The target is the OTU domain of the ubiquitin thioesterase Otu1 from Drosophila melanogaster.

Target sequence: LLKKVVPADNSCLFTSIRFVLNGKVDNEGSEMMRHIIAQEVAADPQSYNDAVLGKSNAEYCAWIQKADSWGGAIEVSILSNYYGIEIDVVDIQNAIINRFGEDKNFGLRVFLLFDGIHYDPLYME

Starting minibinder: QAERERLERLLREAQEALSNLFPDRDDDEEGGPPLPRYSKEAADEIFREIQRKIDRIRELRRRLAQ

A model of the two together, with the target as the first chain:
Amino acid sequence: LLKKVVPADNSCLFTSIRFVLNGKVDNEGSEMMRHIIAQEVAADPQSYNDAVLGKSNAEYCAWIQKADSWGGAIEVSILSNYYGIEIDVVDIQNAIINRFGEDKNFGLRVFLLFDGIHYDPLYME
Amino acid sequence: QAERERLERLLREAQEALSNLFPDRDDDEEGGPPLPRYSKEAADEIFREIQRKIDRIRELRRRLAQ
């Protein structure tokens, strides 16, 4: 099991997910993924309300589309459902594996490493 | 006292083993695998290996907290 090191910047979650989807590290797709997330949040304000988001639905949509925002569990969950894959995040700081989308019985699973700040994708040779 | 020191050493070793489970790939070679997405059987095996190392860390933390 290997770690593919991605740039340690504000988009590392999205870059990691693009790697597991496309097999390549590139930074060009982060804006698209942020847009997808904003569309999904805007389409379901009952699920994505102030209590869940910590700000209004509209404020969250604008915030996640800014290049300096950091993605987290909400974004992993949304992208898991959007792409139809289970995403397992190995949180080495808290010693736990967080599974996103496991209840949907998607046919494929991917693994990310999270050290408390930074995300990198994992793969087998 | 000696047991506590032994458990602390074992905990550091377990934490290093988890961190070292994921060595970096040499980036100037061919890219990674075509698509690092895993079927149920392969994914279960990967998950179990990682979980075993995590369980070791959690057990050692519990014993040190006593």

All structures and binding effects described here are computed predictions that only experiments could confirm.

What happens when the binder takes two mutations, D to W at position 24 and I to N at position 54? D24, in the binder's loop, forms a salt bridge with target K3 and touches V5. I54, in its second helix, rests against target A95, I96 and I97.

Predicted binding is about the same, so the starting design stays. W24 lies against target K3 and V5 without the salt bridge, and N54 reaches only A95. The lost contacts may be dispensable, though the mutations could also offset each other.

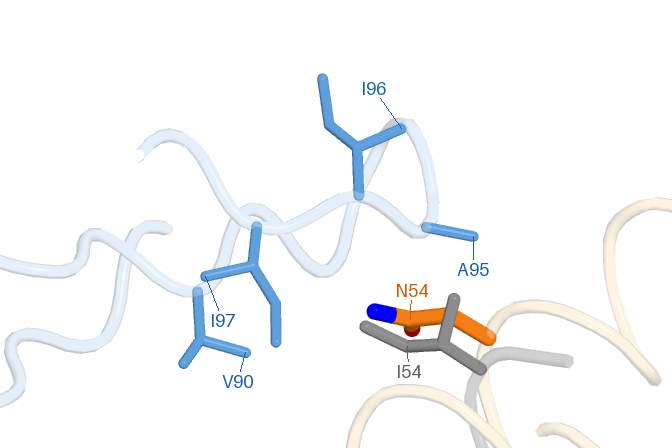
I to N at position 54 beside target V90, A95, I96 and I97, with the old side chain gray, the new one orange and target residues blue. These views use one predicted model apiece and draw its polar contacts as dashes; the text goes by what most predictions agree on, which may be fewer bonds.

How does the design fare with Y to M at position 38 and I to A at position 46? Loop residue Y38 touches target F111, Y123 and M124 and hydrogen-bonds to the backbones of R109 and M124. I46, in the second helix, meets target L1, F111 and M124.

The pair is predicted to improve binding, and this variant becomes the best design so far. M38 keeps target F111 and M124 but loses the hydrogen bonds, while A46 touches only L1. Binder I50 now reaches target F111. Less bulk may let the binder settle differently on this hydrophobic patch, but neither mutation can be credited alone.

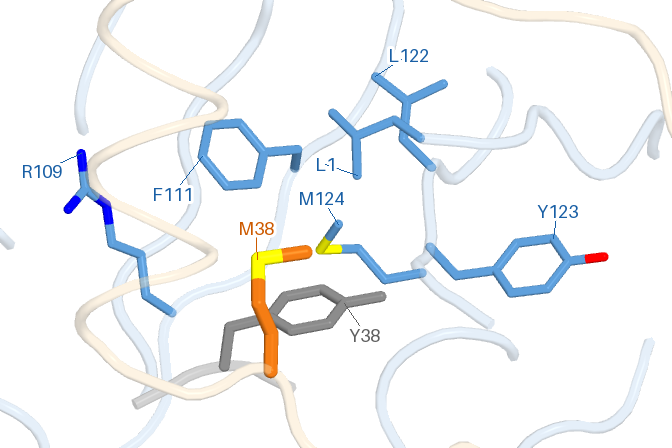
Y to M at position 38, with target R109, F111, Y123 and M124.

What follows from D to Y at position 27 together with I to F at position 50? D27, in the loop, has no lasting contact with the target, while I50, in the second helix, sits against target V90, I97 and F111.

Predicted binding is weaker, and both mutations are dropped. Y27 finds target L2, Y123 and E125, and F50 trades I97 for L1 and L122. Meanwhile target K3 loses its backbone hydrogen bond to binder P23 and its salt bridge to binder D24. One or both rings may push the loop out of position.

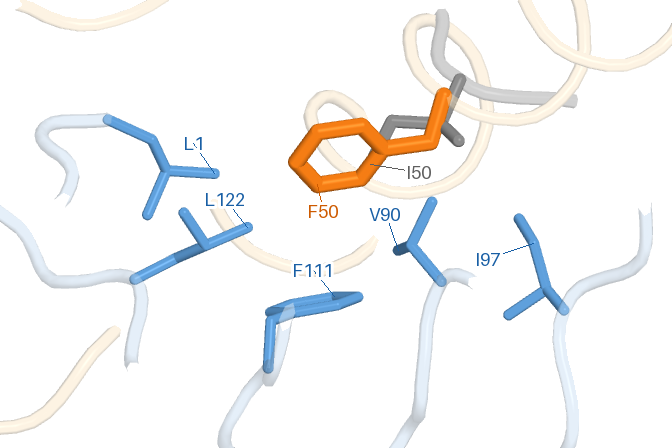
I to F at position 50, among target L1, V90, I97, F111 and L122.

What does R to W at position 25 do? This loop arginine makes a backbone hydrogen bond with target K3 and also hydrogen-bonds to Y123.

Expected affinity hardly moves, so the arginine stays. W25 preserves both bonds and lays its ring against target L2, Y123 and E125. The preserved bonds may matter more than the added surface.

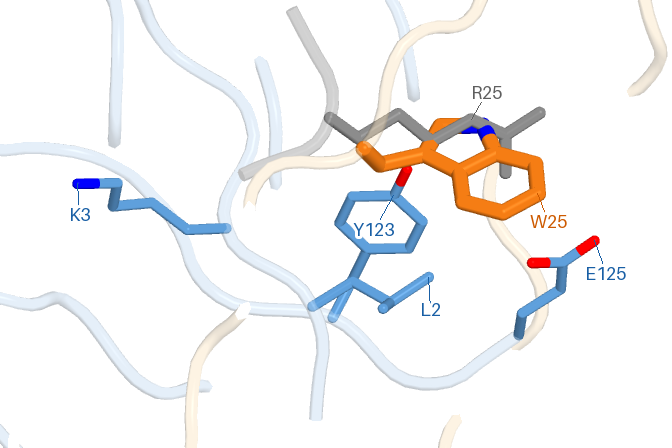
R to W at position 25, with target L2, K3, Y123 and E125.

And M to V at position 38? The binder's methionine lies against target F111 and M124.

This variant is inferior by the score, and M38 is retained. Valine still touches target M124 but no longer F111, which suggests that a short, branched side chain lacks the reach needed here.

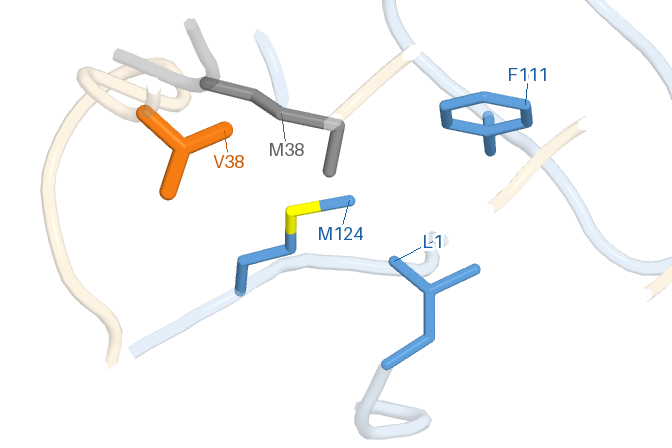
M to V at position 38, near target L1, F111 and M124.

How does K to L at position 40 affect the design? The lysine, early in the second helix, has no consistent partner on the target.

The mutation is expected to enhance affinity slightly, and it joins the best design so far. L40 meets target G107 and L108, and binder A46 gains contact with target F111. Leucine probably extends the hydrophobic interface a little at its edge.

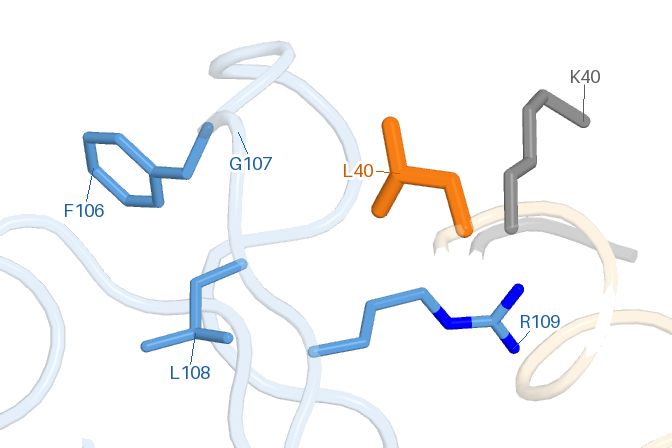
K to L at position 40, beside target F106, G107, L108 and R109.

What about R to H at position 25? In the best design so far, R25 hydrogen-bonds to target K3 and Y123, rests on Y123 and forms a salt bridge with E125.

Predicted binding is essentially unchanged, and histidine is not adopted. H25 keeps the hydrogen bonds and touches target L2 and Y123, but gives up the salt bridge. As with tryptophan, the position seems tolerant of side chains that maintain those bonds.

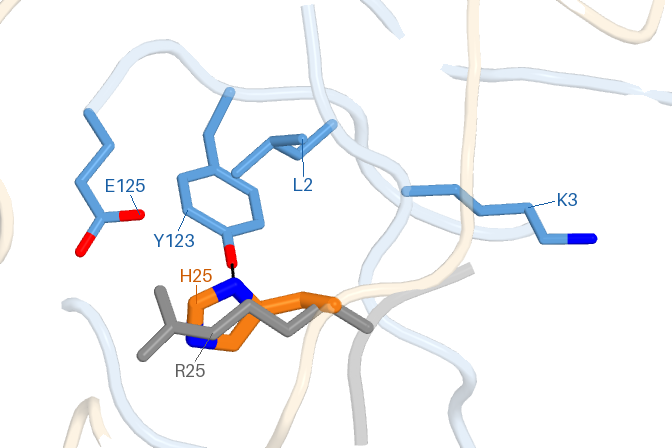
R to H at position 25, with target L2, K3, Y123 and E125.

What comes of pairing L to S at position 35 with A to S at position 43? Loop residue L35 contacts target F19, G23 and Y123, while A43, in the second helix, sits against target R109 and F111.

Together they are predicted to impair binding, and neither is kept. S35 only grazes target M124. S43 hydrogen-bonds to target R109 but leaves F111, and binder R25 loses its bonds to target K3 and E125. Polar hydroxyls may be poor substitutes for nonpolar contact here, although either mutation could be responsible.

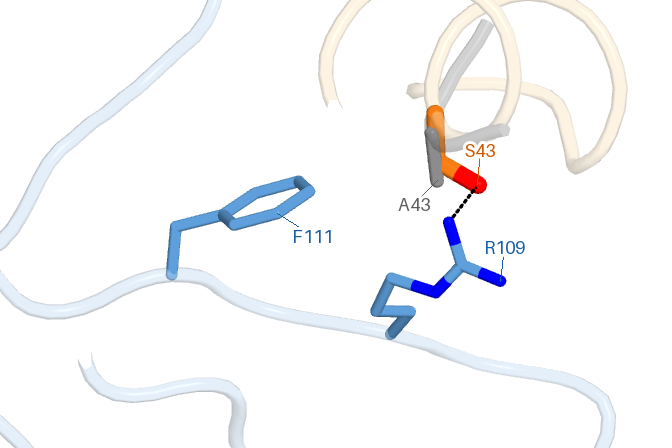
A to S at position 43, beside target R109 and F111.

How does R to Y at position 61 turn out? This arginine, late in the second helix, hydrogen-bonds to the backbone of target Q93.

The change is expected to reduce affinity, so R61 remains. Tyrosine keeps that bond and adds contact with target A95, so the local contacts do not explain the result. Distant shifts, such as the lost salt bridge between binder R25 and target E125, may contribute.

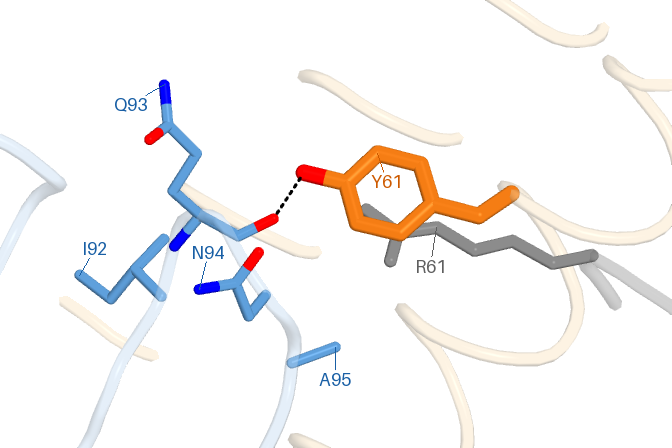
R to Y at position 61, with target I92, Q93, N94 and A95.

What is the effect of F to Y at position 47? From the second helix, the phenylalanine ring lies against target I97, R99, R109 and F111.

The two designs are about level by the score, and F47 stays. Tyrosine touches the same residues, suggesting that the ring does the work and the hydroxyl is simply tolerated.

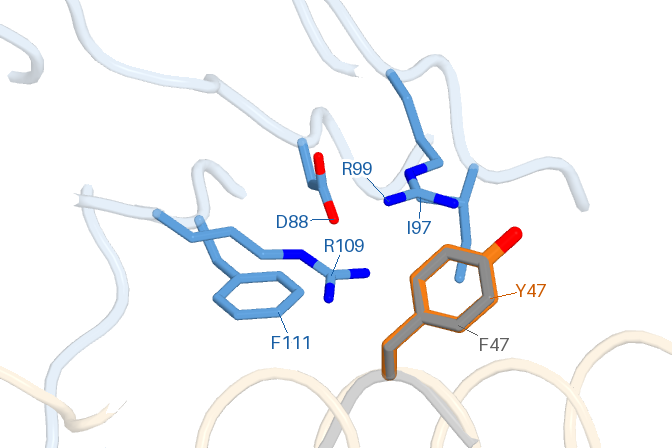
F to Y at position 47, among target D88, I97, R99, R109 and F111.

What happens with D to V at position 24 and I to A at position 54? D24 still pairs with the charge of target K3 and touches V5, and I54 still covers target A95, I96 and I97.

Predicted binding is stronger, making this variant the best design so far. V24 rests against target K3 and V5, A54 touches only A95, and binder R58 gains contact with target I96. Tryptophan and asparagine reach the same residues with no predicted gain, so compact nonpolar side chains may fit better at one or both sites. Their separate effects are unknown.

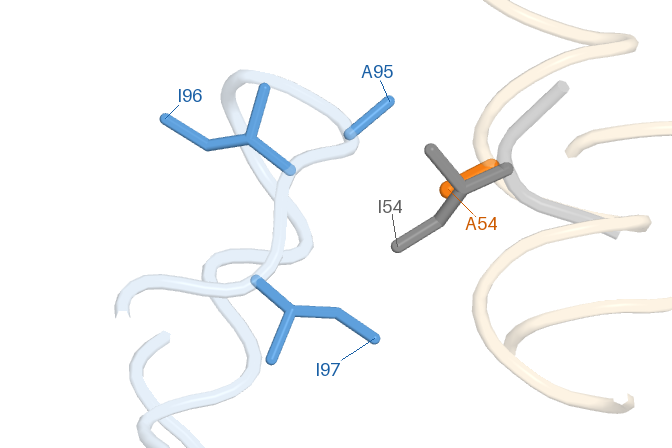
I to A at position 54, beside target A95, I96 and I97.

Where does L to A at position 35 lead? In the best design so far, this loop leucine no longer holds any stable contact with the target.

The variant is slightly superior by the score and is carried forward. A35 touches target F19, G23 and Y123 and forms a backbone hydrogen bond with G23, while binder P34 meets target G23 and K24. A small side chain may let the loop draw closer. Serine is also small, but it is polar and came with a second mutation, so the cases are not directly comparable.

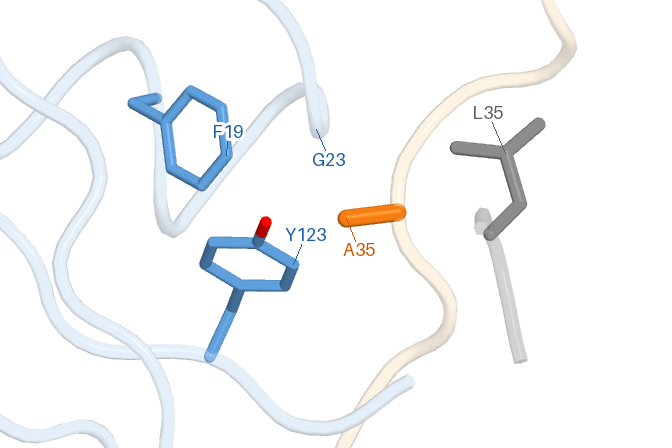
L to A at position 35, with the old binder overlaid on the new pose beside target F19, G23 and Y123.

What does P to V at position 36 bring? This loop proline only brushes target M124 and E125.

There is no appreciable change in predicted binding, and the proline is kept. Valine finds no regular partner, and nearby contacts rearrange: binder P33 gains target F19 and Y123 as binder P34 loses target G23 and K24. These shifts may roughly cancel.

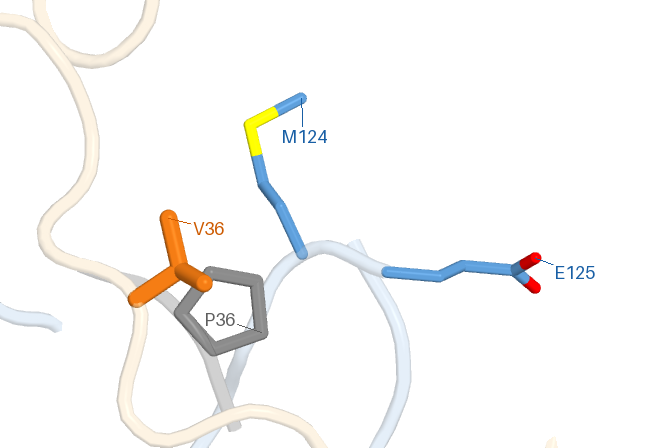
P to V at position 36, near target M124 and E125.

How do P to I at position 23 and R to Y at position 37 work out together? Both are in the loop. P23 touches target L2 and makes a backbone hydrogen bond with K3, while R37 bonds to the backbone of target L21 and leans on L108.

The pair is predicted to impair binding and is set aside. I23 retains the proline's contacts and adds a backbone bond to target L1, but Y37 loses the arginine's partners and merely skims target M124. The cost may come from losing that anchor, from losing proline's rigidity, or from both.

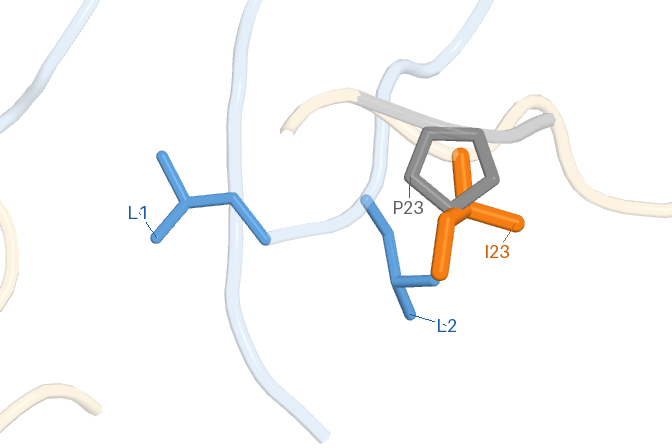
P to I at position 23, beside target L1 and L2.

The best design overall carries D to V at position 24, L to A at position 35, Y to M at position 38, K to L at position 40, and I to A at positions 46 and 54. Its predicted binding is far stronger than that of the starting design, and its interface is modelled with moderate confidence.

Final minibinder: QAERERLERLLREAQEALSNLFPVRDDDEEGGPPAPRMSLEAADEAFREIQRKADRIRELRRRLAQ

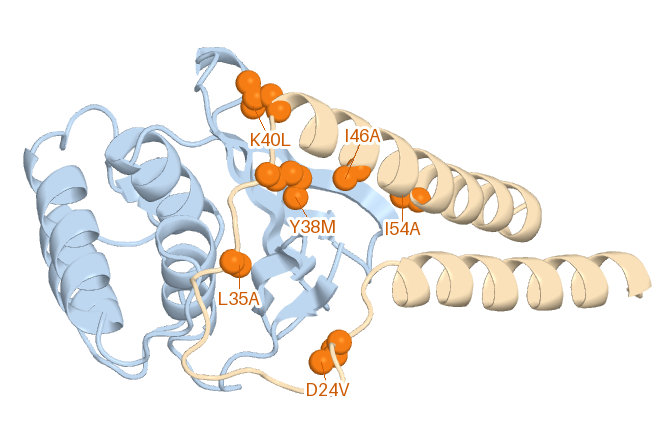
The whole final complex, with the target pale blue, the binder pale orange and side chains that differ from the start as orange spheres.

The predictions favor a binder that covers the target's hydrophobic surface around L1, V90, I97, F111 and M124 with nonpolar side chains of fitting size. Binder F22, M38, F47 and I50 carry much of this contact. Position 38 does better with methionine's reach than with valine, position 47 accepts either phenylalanine or tyrosine, and leucine at 40 adds a little at the edge. Alanine is slightly favored at 35, while valine at 24 and alanines at 46 and 54 are supported only as members of pairs.

Around this core, the favored design keeps hydrogen bonds from binder P23, R37 and R61 to the target backbone at K3, L21 and Q93, and a salt bridge from binder D44 to target R109. Binder positions 25 and 36 tolerate the replacements tried. The predictions argue against tyrosine at 61, and against the combinations of aromatic rings at 27 and 50, serines at 35 and 43, and isoleucine at 23 with tyrosine at 37. On this target, they appear to reward close fit more than added bulk.